Mutating a minibinder against holo-[acyl-carrier-protein] synthase

The target was bacterial holo-[acyl-carrier-protein] synthase.

Target sequence: MIIGIGNDIFEVTRMKRELERDGESLKRQLFTPREIVYCESKRYPERHFAARFAAKEALLKALSTGLTTEMSWHEVEIQNKQNGQPFFMLSGKILETANRLGANKLFLSLSHTEEWASANVILES

Starting binder sequence: MTEEEIFRRMDLAFEREMAARRYINALIDATDDPDVKRALKQRLRRVDEIYDRAIDGLLRMLREARA

Co-folded model of the target and the binder:
């Protein structure tokens, strides 16, 4: 049974600007170390960062929650299977929220162009 | 330092950050005192700052090793 749906779109050039600010502190705040290493290995890192951020926002929408003080963006990590398919690894308060809602299966689809990244999330019991 | 060791240290720092956050959140959940909650939330931000500096250093080392 579908118990949540979320969608988000994020501008790639905005992601590039925000992540290139002094010290790159925002990049480390929004993404796990392994996500950073993965995205920076790509020809156009900003597209992959934008897609991952859109995925995290879409997940919060599907969970009907915002990022609370007790939550961290590091509690959501997007990884890729060998075939390239993206998926979520959850921890912390965000995992607790998903478990409380009975979200036993999480589905993620990512897309990006030069200008925009898009993510769709479906939560299923 | 090798890339393998850098990755190991990044994983360890990340695990420690998550464990510290979990512990502090349990303390926040256990109290009704708003002043104590506020202090604990400030401690969460301090945890984030400490582990942010550690990860920043490790990522710089990794980029240098791959250059």

Every structure and binding outcome here came from computation, not measurement.

1. Arg21→Leu + Ile55→Glu was predicted to impair binding severely relative to the starting binder, which remained the baseline. Arg21, in the binder's first helix, had hydrogen-bonded to the backbone of target Glu70 and Met71 and lain against Ser72. Ile55, in the second helix, had rested on target Pro33. The mutant could not be placed reliably. A leucine side chain cannot donate hydrogen bonds, and glutamate is ill suited to a nonpolar proline ring, so either mutation could have been responsible.

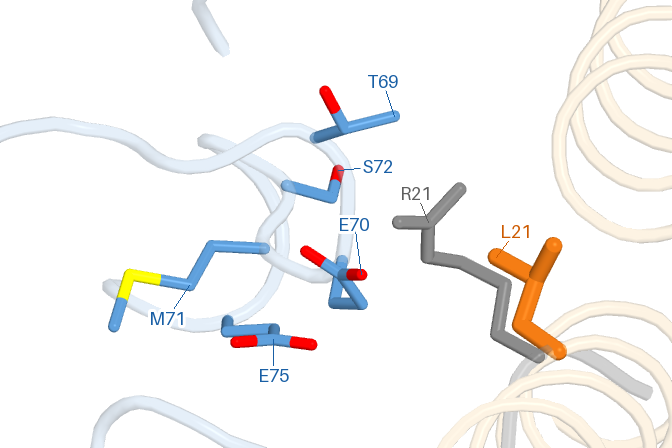
Arg21→Leu overlaid on the baseline pose, with the old side chain gray, the new one orange, and target Thr69, Glu70, Met71, Ser72 and Glu75 blue. The close-ups each come from a single predicted structure, whose polar contacts are dashed; the discussion ignores those that don't recur across predictions.

2. Asp11→Glu gave a much poorer predicted binder. Both acids formed a salt bridge from the first helix to target Arg34, but in the mutant, binder Ile55 lost contact with target Pro33. Accommodating the extra methylene group may have shifted the binder, suggesting that length mattered here as well as charge.

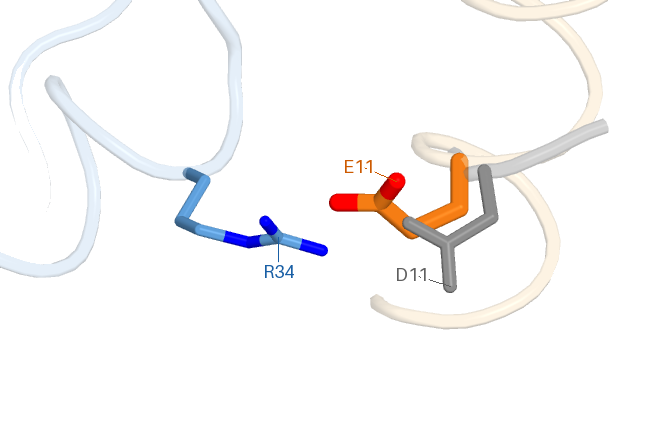
Asp11→Glu beside target Arg34.

3. Phe14→Leu + Leu62→Ile was predicted to diminish binding. Phe14, in the first helix, had nestled against target Thr32, Pro33 and His74, whereas the smaller leucine missed Pro33. Near the end of the second helix, Ile62 only grazed target Val37, where leucine had packed. Binder Phe7 gained contact with target Arg34, but binder Arg21 lost its hydrogen bond to target Met71. Target Glu70 also lost its salt bridge with binder Lys41 and lay near the like charge of binder Asp29. The effects of the two mutations could not be separated.

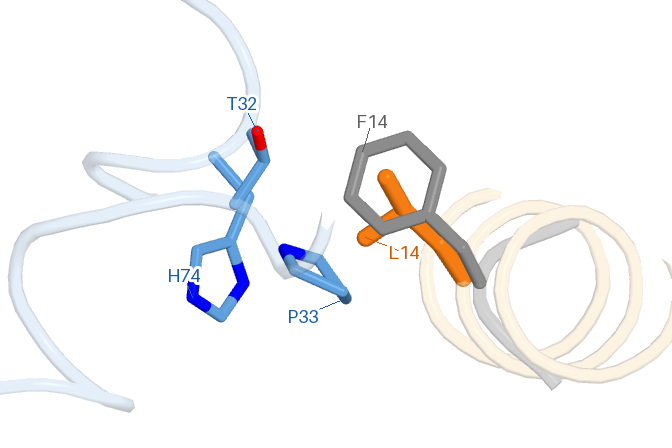
Phe14→Leu among target Thr32, Pro33 and His74.

4. With Arg66→Asp, the design was far less likely to bind, by the model. Arg66, at the end of the second helix, had only brushed target Val37, and the mutant yielded no dependable complex. So marginal a contact did not explain the result, although the charge reversal may have been unfavorable near the target's acidic residues.

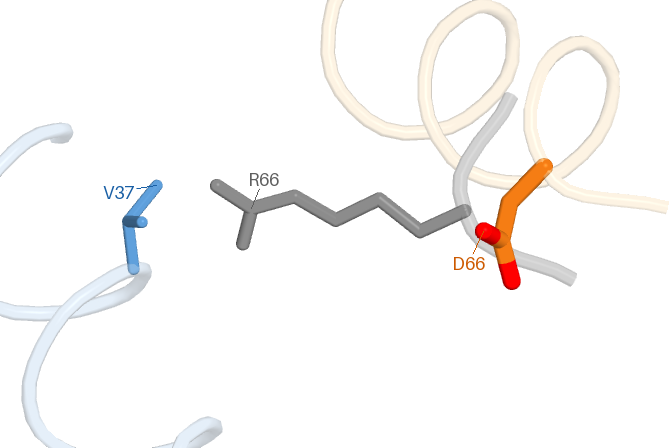
Arg66→Asp overlaid on the baseline pose, with target Val37.

5. Asp11→Glu + Asp52→Tyr was predicted to be strongly deleterious. Glu11 made only glancing contact with target Pro33 and Arg34, without the salt bridge. In the second helix, Tyr52 replaced aspartate's salt bridge to target Arg28 with a backbone hydrogen bond, and lay against Arg28 and Gln29. Binder Ile55 left target Pro33, binder Leu59 moved from target Arg28 to Glu24, and binder Phe7 met target Arg34. Since Glu11 had been costly alone, this design did not establish the tyrosine's share.

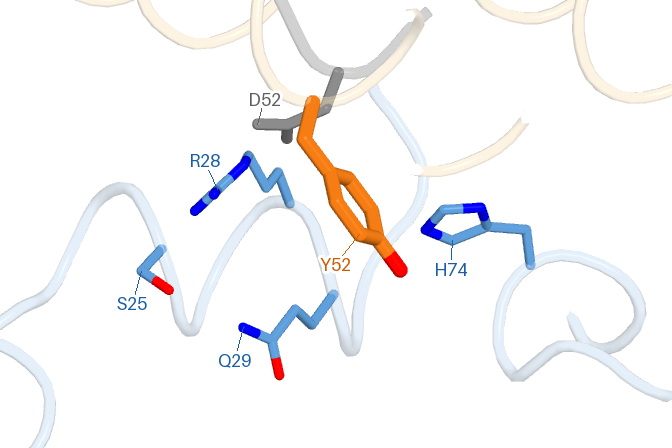
Asp52→Tyr with target Ser25, Arg28, Gln29 and His74.

6. Ile55→Asp was predicted to diminish binding sharply. Isoleucine had covered target Pro33, and no trustworthy arrangement emerged with aspartate. The likely cause was the loss of nonpolar packing, together with the cost of stripping water from a carboxylate beside a ring that offered no polar partner.

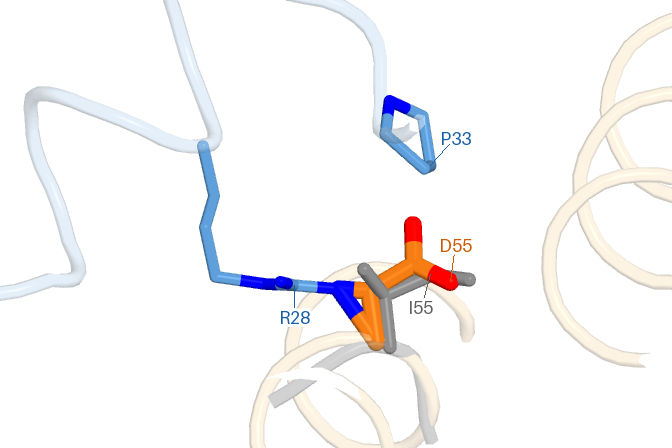
Ile55→Asp near target Arg28 and Pro33.

7. Glu17→Pro + Ile55→Glu produced a far poorer predicted binder. Glu17 had hydrogen-bonded to target His74 and Ile55 had contacted target Pro33, but the mutant's position was uncertain. Proline lacks a backbone amide hydrogen and may have distorted the first helix, while glutamate again put a charge at a nonpolar contact. Either could have sufficed.

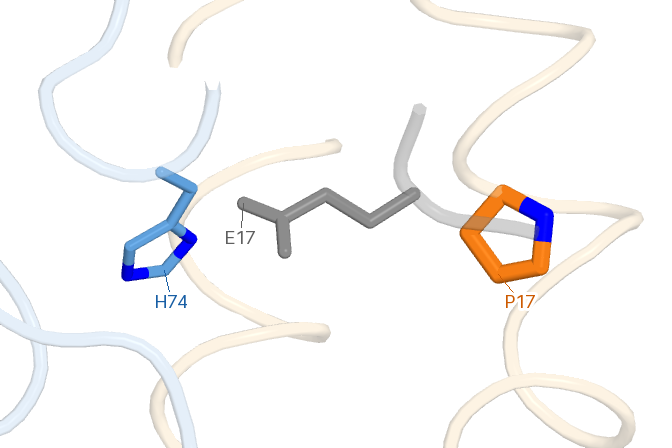
Glu17→Pro overlaid on the baseline pose, with target His74.

8. Asp52→Tyr alone was predicted to impair binding greatly. Aspartate had packed against target Arg28 and paired with its charge, and the tyrosine variant had no reliable placement. This separated the mutation from its partner in design 5 and suggested that a bulky neutral ring could not stand in for the small acid.

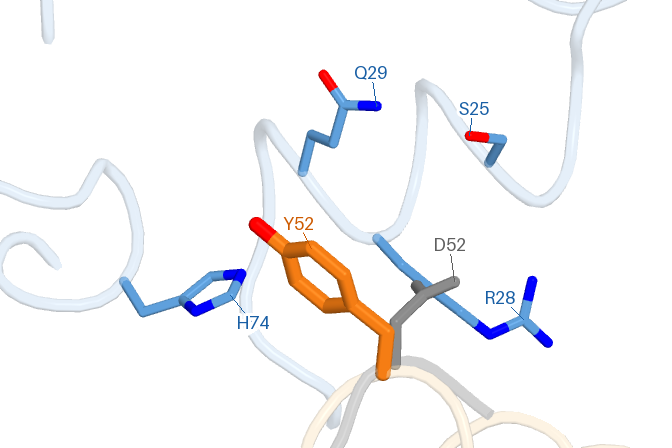
Asp52→Tyr alongside target Ser25, Arg28, Gln29 and His74.

9. Arg60→Lys was predicted to improve binding, and the design became the baseline. Neither residue at this second-helix position touched the target consistently, and both carried a positive charge. The contacts offered no explanation for the gain.

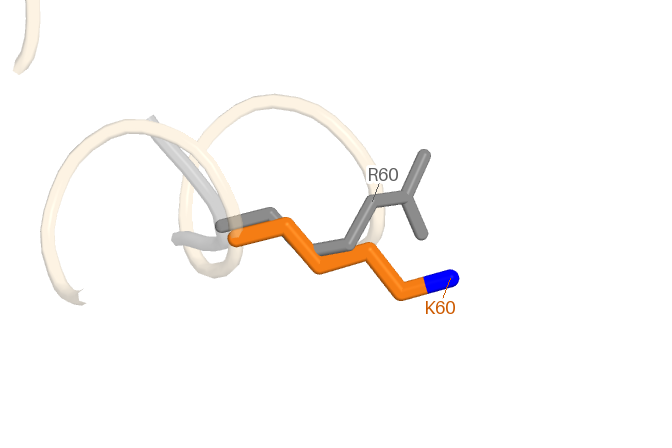
Arg60→Lys, with no target residue near enough to be drawn.

10. Met10→Leu + Phe14→His was predicted to boost binding, and both mutations joined Lys60 in the baseline. In the first helix, Leu10 preserved methionine's contact with target Pro33, and His14 preserved phenylalanine's with target Thr32, Pro33 and His74. Binder Glu17 now also packed against target His74, and binder Arg21 gained a salt bridge to target Glu75. A flat ring may have fitted position 14 better than the leucine of design 3, although neither mutation could be credited individually.

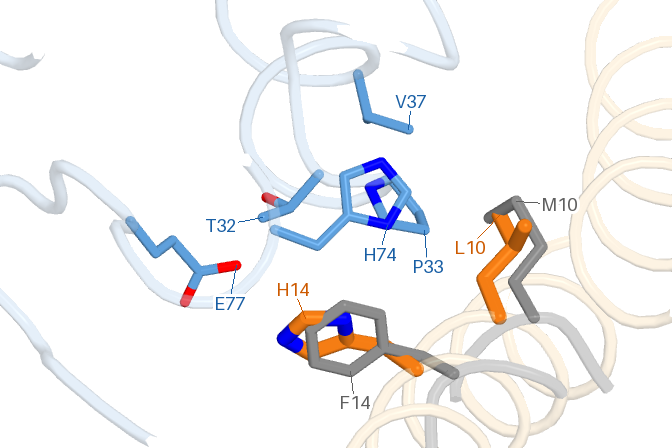
Met10→Leu + Phe14→His with target Thr32, Pro33, Val37, His74 and Glu77.

11. Phe7→Trp + Asn25→Gln left the design much less likely to bind, by the model. Toward opposite ends of the first helix, Phe7 had rested on target Val37, while Asn25 had hydrogen-bonded to the backbone of target Glu70 and packed against Glu70 and Lys93. No credible complex was obtained. Both replacements kept similar chemistry but added size, so crowding or a misplaced amide was a plausible cause.

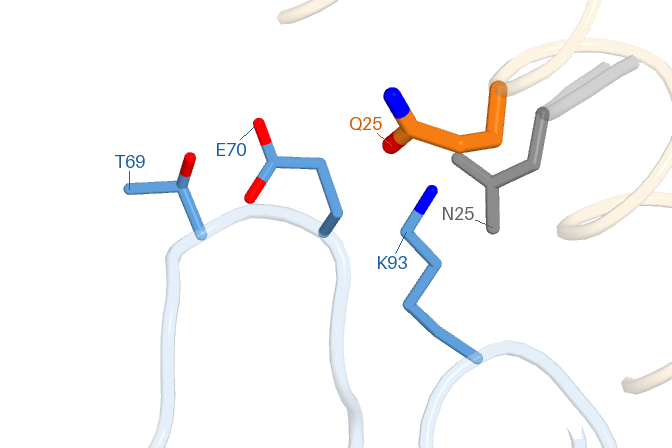
Asn25→Gln near target Thr69, Glu70 and Lys93.

12. Glu17→Lys + Arg21→Lys was predicted to be highly deleterious. Glu17 had engaged target His74, and Arg21 had linked the backbone of target Glu70 and Met71 with Ser72 and Glu75. The mutant's pose was too uncertain to interpret. Lys17 reversed a charge, while Lys21 kept its charge but lacked arginine's broad guanidinium group, which can reach several acceptors at once. Either change may have undone this polar network.

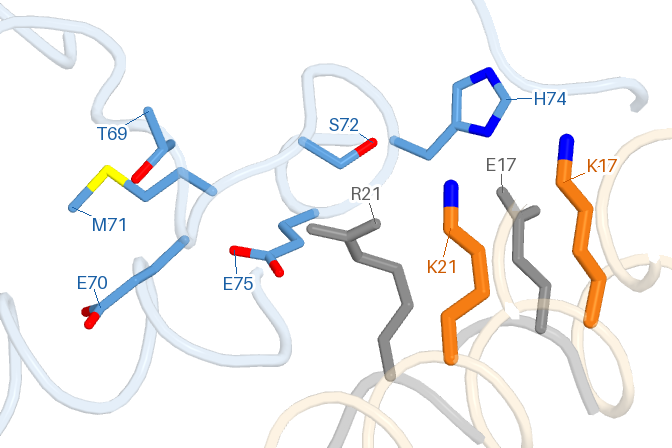
Glu17→Lys + Arg21→Lys with target Thr69, Glu70, Met71, Ser72, His74 and Glu75.

13. Asp56→Glu + Leu62→Ile made a poorer predicted binder. In the second helix, Glu56 still lay against target Arg28 but lost aspartate's salt bridge to it. Ile62 packed against target Val37, which leucine only skimmed in this baseline. The lost bridge may have outweighed that closer contact, but Ile62 had also appeared in design 3 and could not be ruled out.

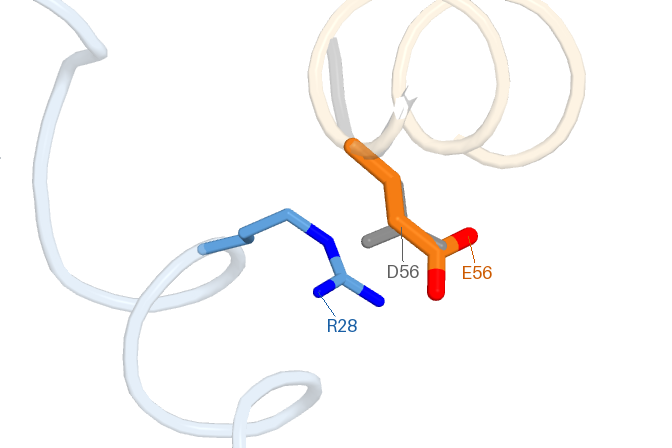
Asp56→Glu beside target Arg28.

14. Met18→Leu + Lys41→Arg was predicted to be beneficial, and both were carried into the baseline. In the first helix, Met18 had touched target His74 and Glu75, whereas leucine touched only Glu75. Binder His14 exchanged its packing against target His74 for a hydrogen bond to that residue's backbone. In the second helix, Arg41 kept the salt bridge to target Glu70 and added a contact with Thr69 that the preceding baseline lacked. Either new interaction may have helped, but neither mutation was tried alone.

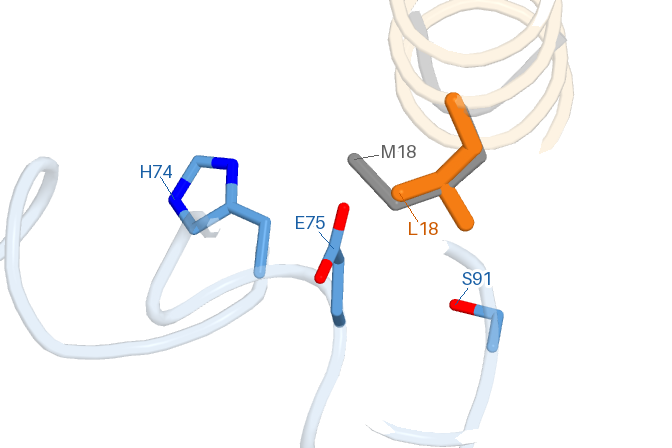
Met18→Leu near target His74, Glu75 and Ser91.

15. Asp11→Glu + Tyr51→Phe was predicted to impair binding severely. Glu11 retained the salt bridge to target Arg34, but binder His14 lost its hydrogen bond to the backbone of target His74. Neither ring at position 51, in the second helix, made lasting contact with the target. Design 2 made Glu11 the likelier cause, without excluding an effect of removing the tyrosine hydroxyl.

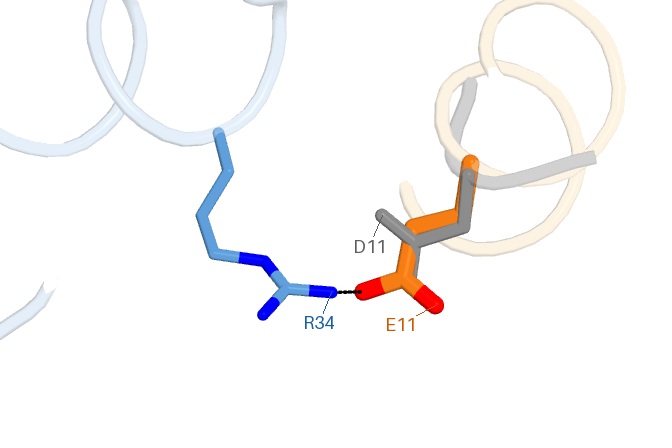
Asp11→Glu with target Arg34.

16. With Leu59→Phe, the design was less likely to bind, by the model. Leucine had reached from the second helix to target Arg28 and Ile36, whereas phenylalanine met Pro33, Ile36 and Val37. Binder Tyr51 and Ile55 gained contacts with target His74 and Arg28, respectively. However, binder Leu62 lost target Val37, and binder Arg63 lost its salt bridge to target Glu40, although it also escaped the like charge of Lys27. The larger ring may have gained its packing by displacing the end of the helix.

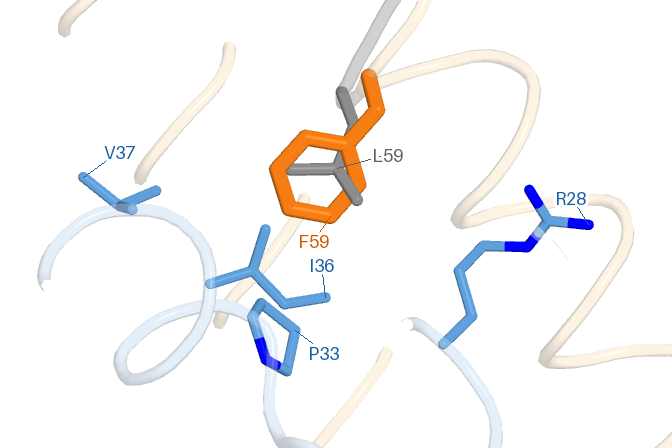
Leu59→Phe among target Arg28, Pro33, Ile36 and Val37.

17. Asp11→Glu + Asp52→Phe was predicted to diminish binding greatly. Glu11 still paired with target Arg34. Phe52 spread across target Arg28, Gln29 and His74 but could not form aspartate's salt bridge to Arg28. Binder Tyr51 gained contact with target Pro33 and His74, and binder Ile55 took over from Leu59 against target Arg28. The added packing evidently did not compensate for lengthening one acid and replacing another with a ring, both kinds of change that had been costly alone.

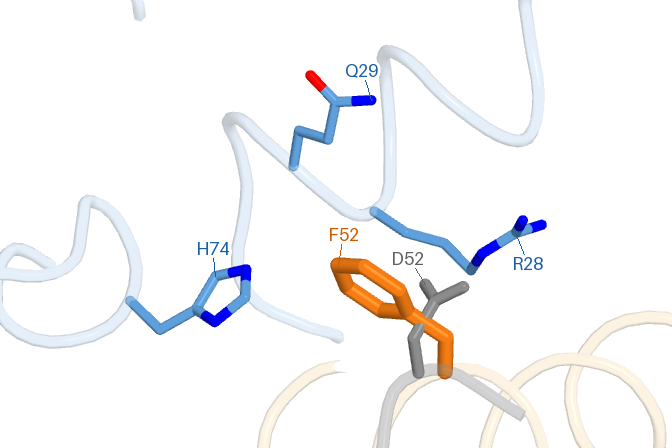
Asp52→Phe with target Arg28, Gln29 and His74.

Design 14 was the best overall and a far better predicted binder than the starting sequence. It carried Met10→Leu + Phe14→His + Met18→Leu + Lys41→Arg + Arg60→Lys, and its interface was modelled with confidence.

Final binder sequence: MTEEEIFRRLDLAHERELAARRYINALIDATDDPDVKRALRQRLRRVDEIYDRAIDGLLKMLREARA

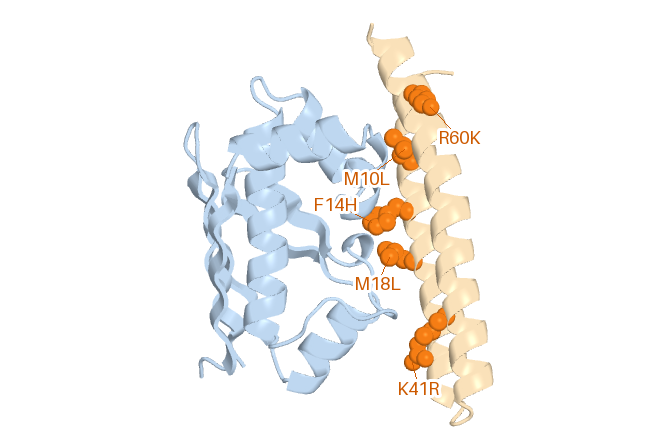
The final complex, with the target pale blue, the binder pale orange, and side chains that differ from the start as orange spheres.

The predictions favored a binder that covered the target's Pro33, Ile36 and Val37 with nonpolar side chains, supplied by Phe7, Leu10, Ile55, Leu59 and Leu62. Beside these, binder His14 offered a ring that could pack against target Thr32 and Pro33, along with a hydrogen bond to the His74 backbone, while binder Leu18 rested on target Glu75.

Around that patch, the predictions favored closely fitted polar partners. Short acids at binder positions 52 and 56 paired with target Arg28, and another at 11 with target Arg34. Binder Glu17 hydrogen-bonded to target His74, and binder Arg21 and Asn25 to the backbone of the target's Glu70 loop. Salt bridges joined binder Arg21, Asp29 and Arg41 to target Glu75, Lys93 and Glu70, respectively, and binder Arg63 to target Glu24 and Glu40.

The clearest things to avoid in the binder, by the model, were a longer acid at 11, an aromatic ring at 52 or 59, and an acid at 55 or 66. Preserving side-chain reach and existing polar partners appeared to matter more for predicted binding than adding bulk.